# Side-chain requirements at a nanobody interface with a DUF669 protein

The starting design is a 112-residue nanobody that engages its target, a DUF669 domain-containing protein from Eubacteriales, through all three CDR loops and part of its framework.

Target sequence: MDNMKEMRNKVQDGKYDLTLEVAESAYFNTYDDVDTKSGEDLVRNYLRSNSDDACFNDIKINYNKNRHTVRVTAELNYSGNEHKDYSNRGRLM

Starting nanobody sequence: EVQLVESGGGLVQAGGSLRLSCVASGIKSRLKSVAWYRQPPGNERDWVATIGKRNIYYADSVKGRFTVSRDNAKNTLYLQMNSLEPEDTATYYCWDIRQQIWGQGTLVTVSS

Predicted complex (target, then binder):
Amino acid sequence: MDNMKEMRNKVQDGKYDLTLEVAESAYFNTYDDVDTKSGEDLVRNYLRSNSDDACFNDIKINYNKNRHTVRVTAELNYSGNEHKDYSNRGRLM
Amino acid sequence: EVQLVESGGGLVQAGGSLRLSCVASGIKSRLKSVAWYRQPPGNERDWVATIGKRNIYYADSVKGRFTVSRDNAKNTLYLQMNSLEPEDTATYYCWDIRQQIWGQGTLVTVSS
Repeated sequence: MDNMKEMRNKVQDGKYDLTLEVAESAYFNTYDDVDTKSGEDLVRNYLRSNSDDACFNDIKINYNKNRHTVRVTAELNYSGNEHKDYSNRGRLM
Repeated sequence: EVQLVESGGGLVQAGGSLRLSCVASGIKSRLKSVAWYRQPPGNERDWVATIGKRNIYYADSVKGRFTVSRDNAKNTLYLQMNSLEPEDTATYYCWDIRQQIWGQGTLVTVSS
């Protein structure tokens, strides 16, 4: 069960701030700890499931224990996305 | 069915120490992602500490005074509380993050 909220805010042309908020139970069914690698994987899977071709960076992850939620933020970048971010970059995957 | 049972609460003087235990019982599930919360009289339940697989996190109000540990052989989570203050008076609860299960709580009273 995936209780996830998403928000995107445009920063400038081709750049957005992504926020994903997930219930702690859903997060910990997949991941063991709150760390950048897990946050990166969460964003990657989110983008893939939405057929979204953005590159992402600046992963930040925060666990709010009293709200029982995990929040991941990332910067999405569509500029220069002529296949080097999807097929040959591997570095984000 | 998993049940969490806290123990070790009681009355202690300010500056004293207590060690709480949280034992999972009723089935053979292992404690994995588990936390301590506390509820002061008349207030909301508030986060104290979390122990994950590799990392341990503490609320700012307890850093340096409280220590969480785990004994996997006994399937038990501990909370060592040192330098206790009257503001630490609360019912302390164990929380299984994955199962979303609370223990019944153990009362800690810190007197002046």

Numbering is sequential along each chain and follows no antibody scheme. CDR3 lies against the target's helical residues E24, S25 and F28, with the binder's S33 in CDR1 also resting on F28. CDR2 meets the target loop at D32 and D33, while the binder's Y37, D46 and W47 gather around target K65, N66 and H68.

Every structure and outcome described here is a computational prediction, and none comes from experiment. Each design is compared with the reference, the best design up to that point, which at first is the starting nanobody.

## Positions across the three CDR loops

The first design combines Y57F and R98Y. The binder's Y57 only grazes target V34, whereas its R98 lies against target F28, hydrogen-bonds to that residue's backbone and forms a salt bridge with target D32. Predicted binding is diminished by the pair, and the reference stands. No reliable pose emerges. Losing the arginine's polar contacts is a plausible cause, but the two replacements are not separated here.

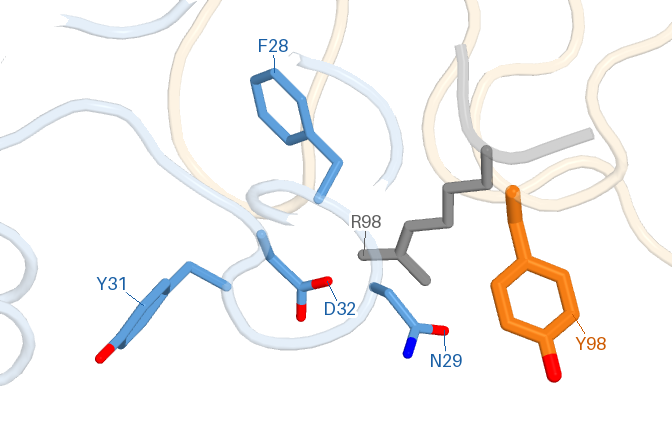
R98Y near target F28, N29, Y31 and D32, with the old side chain in gray, the new one in orange and target residues in blue. Dashes in these pictures mark polar contacts in a single prediction; only those that persist from model to model count as bonds in the text.

I97R replaces a CDR3 isoleucine that rests on target E24 and F28. For this variant the predicted affinity holds roughly steady, and the reference is kept. The nanobody docks differently, however: R97 lies along target N29, T30 and Y31, hydrogen-bonds to the T30 backbone and pairs with D32. The tie therefore says little about whether arginine suits the original site.

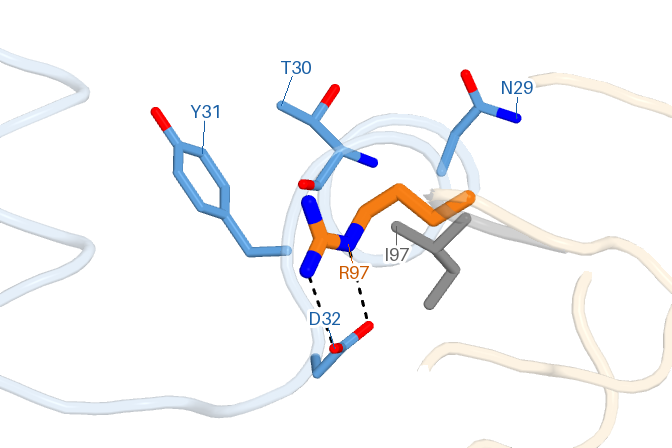
I97R with target N29, T30, Y31 and D32, the old binder overlaid on the new pose.

Consider next R30G with Q100R. The binder's R30 has no persistent target contact, while its Q100 hydrogen-bonds to target E24 and leans on S25. The pair is predicted to help binding, and this design becomes the reference. G30 makes no stable contact either, and R100 keeps the packing on target S25 without the hydrogen bond. A positive charge near the target's acidic E24 may be favorable, but no salt bridge appears, and neither replacement can be credited alone.

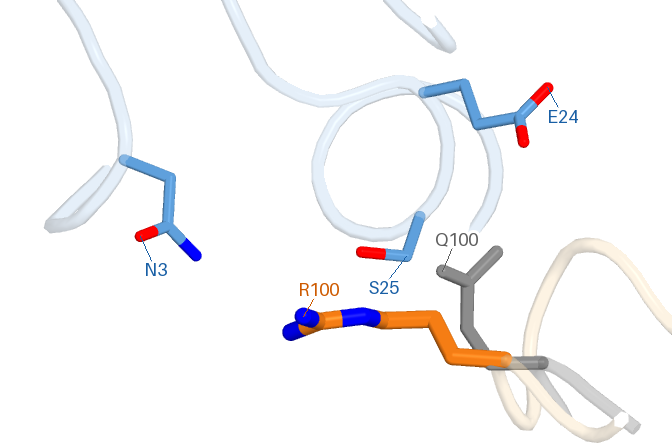
Q100R beside target N3, E24 and S25.

## Position 57 in CDR2

Y57D alters a tyrosine that has no lasting contact with the target in the current reference. When it is introduced, predicted binding improves greatly, and the replacement is carried forward. D57 forms a salt bridge with target K65, and the binder's R54 gains a backbone hydrogen bond to target D33. The likely explanation is that a largely idle ring gives way to a counter-charge for a lysine already held by the binder's Y37 and W47.

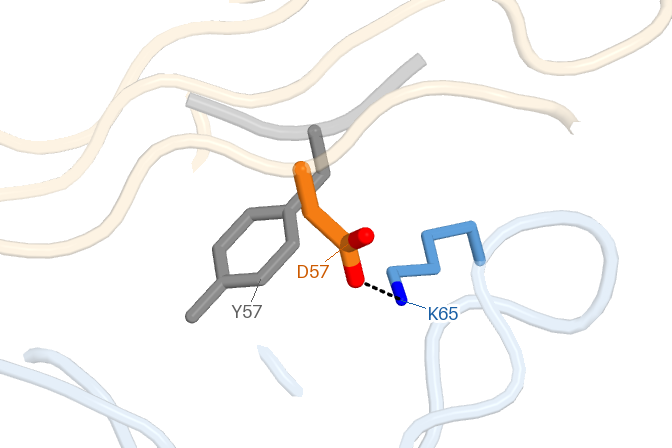
Y57D and target K65.

D57V exchanges that aspartate, the partner of target K65, for valine. The predicted consequence is weakened binding, so D57 stays. Valine only brushes the lysine and cannot pair with its charge. Taken with the tyrosine result, this suggests that the carboxylate matters more than simply having a smaller side chain.

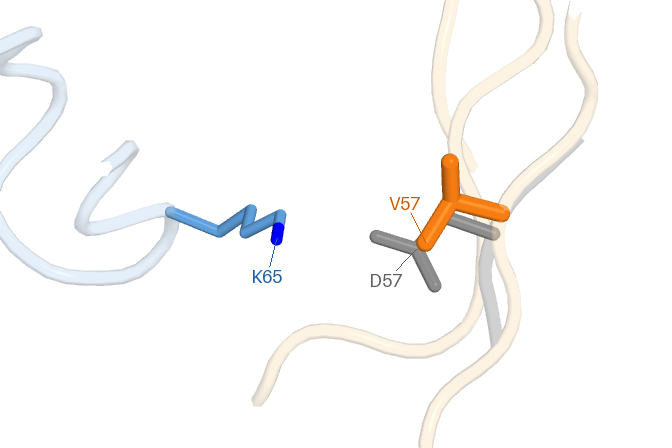
D57V and target K65.

## CDR3 and CDR1 against the helical surface

Here R100M is examined, at the binder position that packs against target S25. Predicted binding is sharply diminished, and the replacement is dropped. The variant has no dependable pose. Methionine is long and flexible like arginine, so length alone seems insufficient, and a polar or charged tip may be needed.

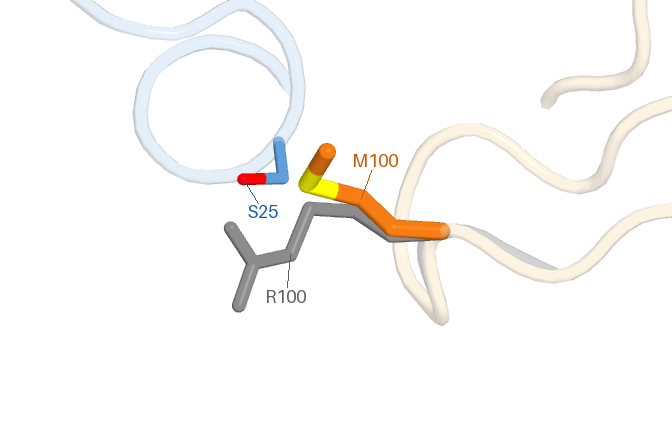
R100M near target S25, the variant overlaid on the earlier design's pose.

R98Y is now made alone, in a reference where the binder's R98 simply lies against target F28. For this variant the computed affinity declines steeply, and arginine is retained. The complex cannot be placed with confidence. Although tyrosine might in principle stack on phenylalanine, its rigid ring perhaps fits poorly where a flexible chain can adapt, and it removes a positive charge near target D32.

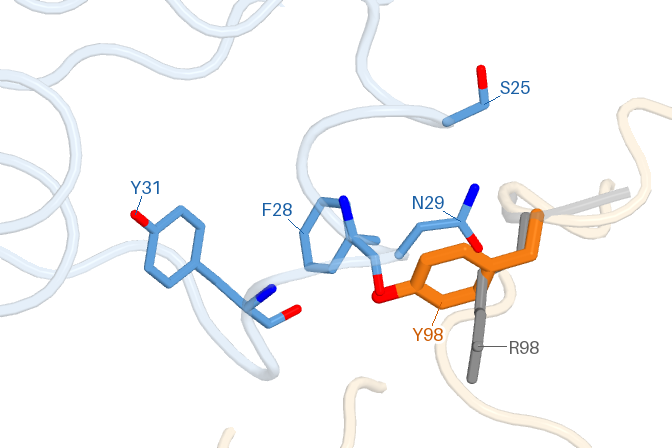
R98Y near target S25, F28, N29 and Y31, the variant overlaid on the earlier design's pose.

I97F concerns the neighboring isoleucine, which sits on target E24 and F28. The replacement is predicted to hurt binding severely and is not adopted. Again no convincing pose is found. Phenylalanine preserves hydrophobicity but adds bulk, which suggests limited room at this site and would also fit the change of pose seen with arginine.

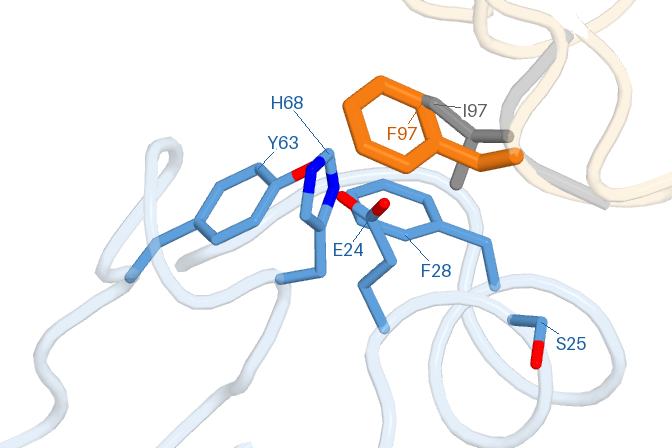
I97F among target E24, S25, F28, Y63 and H68, the variant overlaid on the earlier design's pose.

S33A removes the hydroxyl from the CDR1 serine that touches target F28. When it enters the reference, modelled binding improves, and the replacement is kept. A33 rests on the same ring, so the gain involves no new partner. A methyl group probably suits the aromatic surface better than a hydroxyl, which is costly to shield from water.

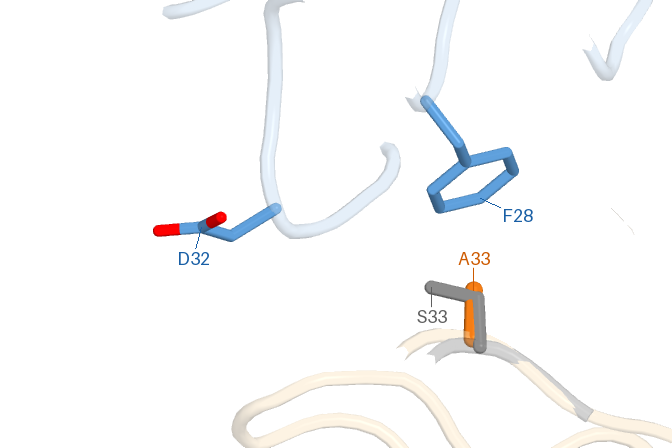
S33A beside target F28 and D32.

A33T puts threonine in place of the alanine lying on target F28. The expected consequence is weaker binding, and A33 remains. T33 scarcely reaches the ring, and the binder's K53 loses its backbone hydrogen bond to target D33. Other contacts appear without compensating: the binder's N55 gains a hydrogen bond to target D33, and its R98 bonds to the target's F28 backbone and pairs with D32. Position 33 appears to prefer a small, nonpolar side chain.

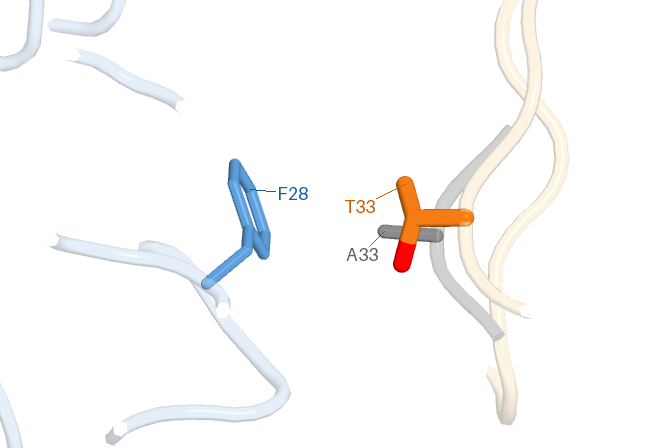
A33T and target F28.

## The CDR2 turn and sites in the other loops

The next design examines K53L. This binder lysine packs against target D32 and forms a salt bridge with it, while its backbone hydrogen-bonds to target D32 and D33. Predicted binding is essentially unaffected, and the reference is unchanged. L53 keeps the packing and both backbone bonds, losing only the salt bridge. That ion pair evidently adds little, in contrast to the one at binder position 57.

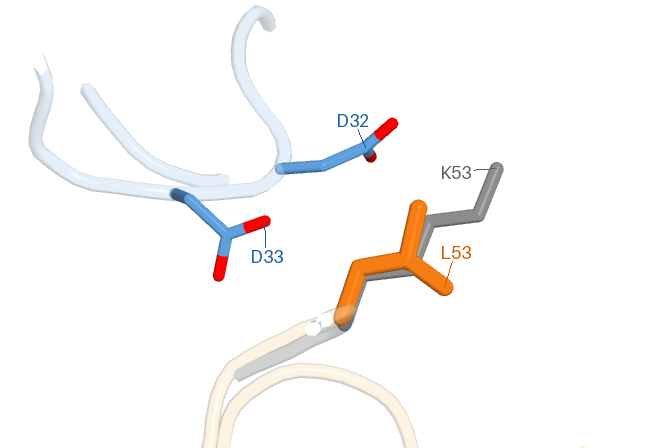
K53L against target D32 and D33.

N55L and I97G are made together. The binder's N55 lies on target D33, bonds to it through its own backbone and also hydrogen-bonds to the backbone of target V34; the binder's I97 covers target E24 and F28. For the double variant, predicted affinity declines heavily, and neither replacement is kept. No trustworthy pose remains. Leucine lacks the hydrogen-bonding amide and glycine gives up the packing, so either or both could be responsible.

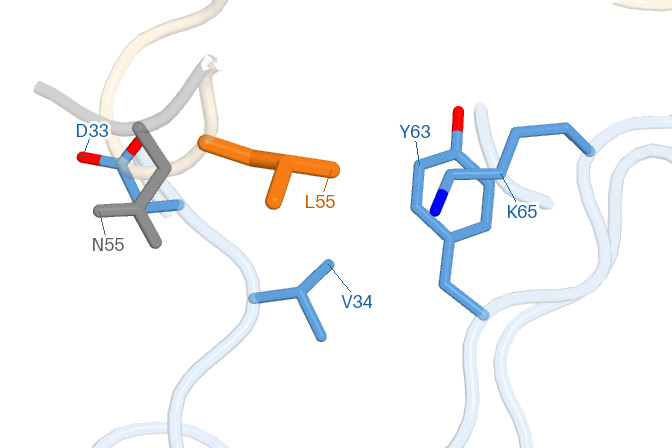
N55L near target D33, V34, Y63 and K65, the variant overlaid on the earlier design's pose.

Consider now K53R with Q99R. The binder's K53 holds target D32 and D33 as before, and its Q99 has no regular target contact. The pair leaves predicted binding much as it is and is not taken up. R53 reproduces the lysine's contacts, including the salt bridge, while R99 finds no steady partner. Extra positive charge in CDR3 thus brings no evident benefit here.

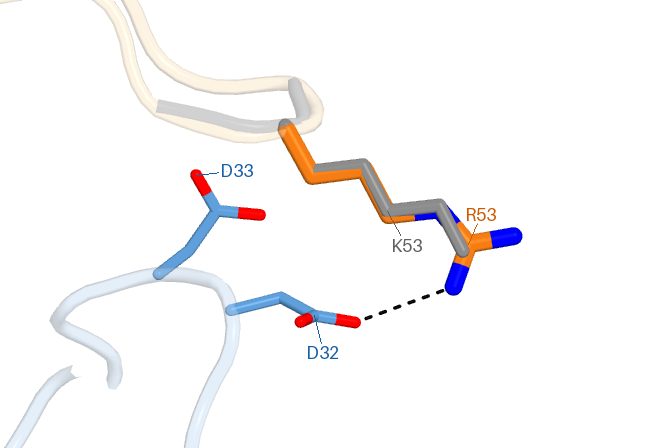
K53R against target D32 and D33, in the design that also carries Q99R.

Another design pairs K53R, at the same contact with target D32 and D33, with K28T, at a CDR1 lysine that does not consistently touch the target. When both are introduced, computed binding holds about steady, and the reference stands. R53 again mimics lysine, and the binder's T28 stays unengaged. Position 53 seems tolerant, probably because its backbone does much of the work.

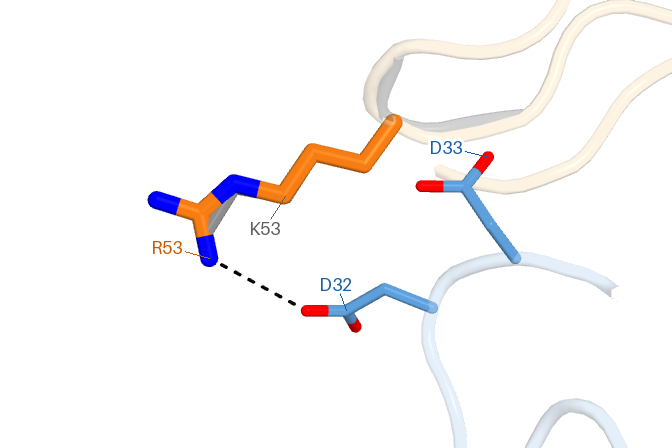
K53R against target D32 and D33, in the design that also carries K28T.

G52L and I56T both lie in CDR2, where G52 lightly touches target D32 and D33 and I56 makes no stable contact. The predicted consequence is largely preserved binding, with no change of reference. L52 packs on target F28 and D33, while T56 remains without a partner. Around target D33, the binder's N55 trades packing for a hydrogen bond and its K53 loses a backbone bond. The gains and losses may simply cancel.

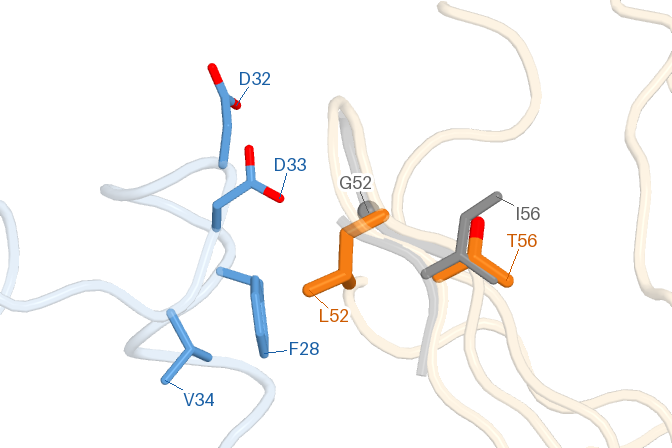
G52L and I56T with target F28, D32, D33 and V34.

Here R100G is examined, removing the binder side chain that lies on target S25. Predicted binding is greatly diminished, so R100 is retained. G100 has no sustained contact, the pose shifts, and the binder's K53 loses its backbone bond to target D33. Together with the methionine result, this suggests that the arginine helps to seat the whole nanobody.

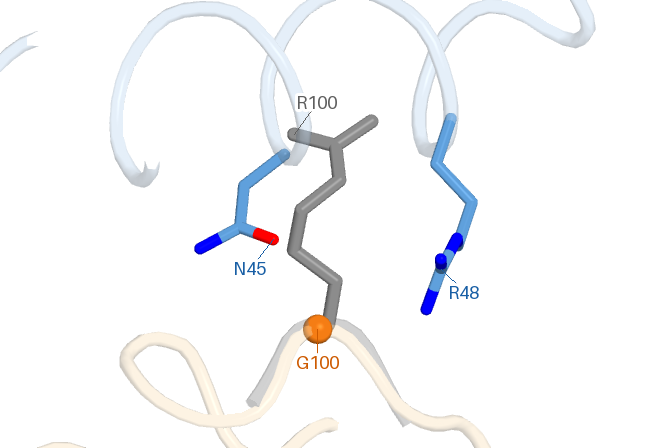
R100G with target N45 and R48, the old binder overlaid on the new pose.

## The interface as a whole

The best design overall carries R30G, S33A, Y57D and Q100R. Its interface is modelled with confidence, and it is predicted to bind far better than the starting nanobody.

Final nanobody sequence: EVQLVESGGGLVQAGGSLRLSCVASGIKSGLKAVAWYRQPPGNERDWVATIGKRNIDYADSVKGRFTVSRDNAKNTLYLQMNSLEPEDTATYYCWDIRQRIWGQGTLVTVSS

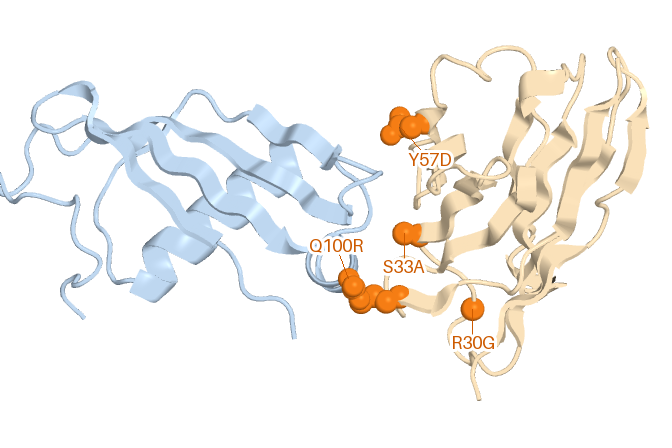
The whole final complex, with the target in pale blue, the binder in pale orange and the side chains that differ from the start as orange spheres.

The predictions favor an acidic side chain at binder position 57, opposite target K65, which gives the one large gain. Against the target's helical surface they favor a small nonpolar alanine at 33, a compact aliphatic isoleucine at 97, and arginines at 98 and 100, resting on target F28 and S25 respectively.

Along the target's D32–V34 loop, CDR2 appears to rely largely on backbone hydrogen bonds. Position 53 accepts lysine, arginine or leucine, while N55 is prudently kept, although it is never replaced alone. The binder's Y37, D46, W47, W95 and W102 complete the interface at target K65, N66, H68 and E24, but their preferences are untested.

The predictions argue against aromatic rings at binder positions 97 and 98, methionine or glycine at 100, a hydroxyl-bearing side chain at 33, and an uncharged residue at 57.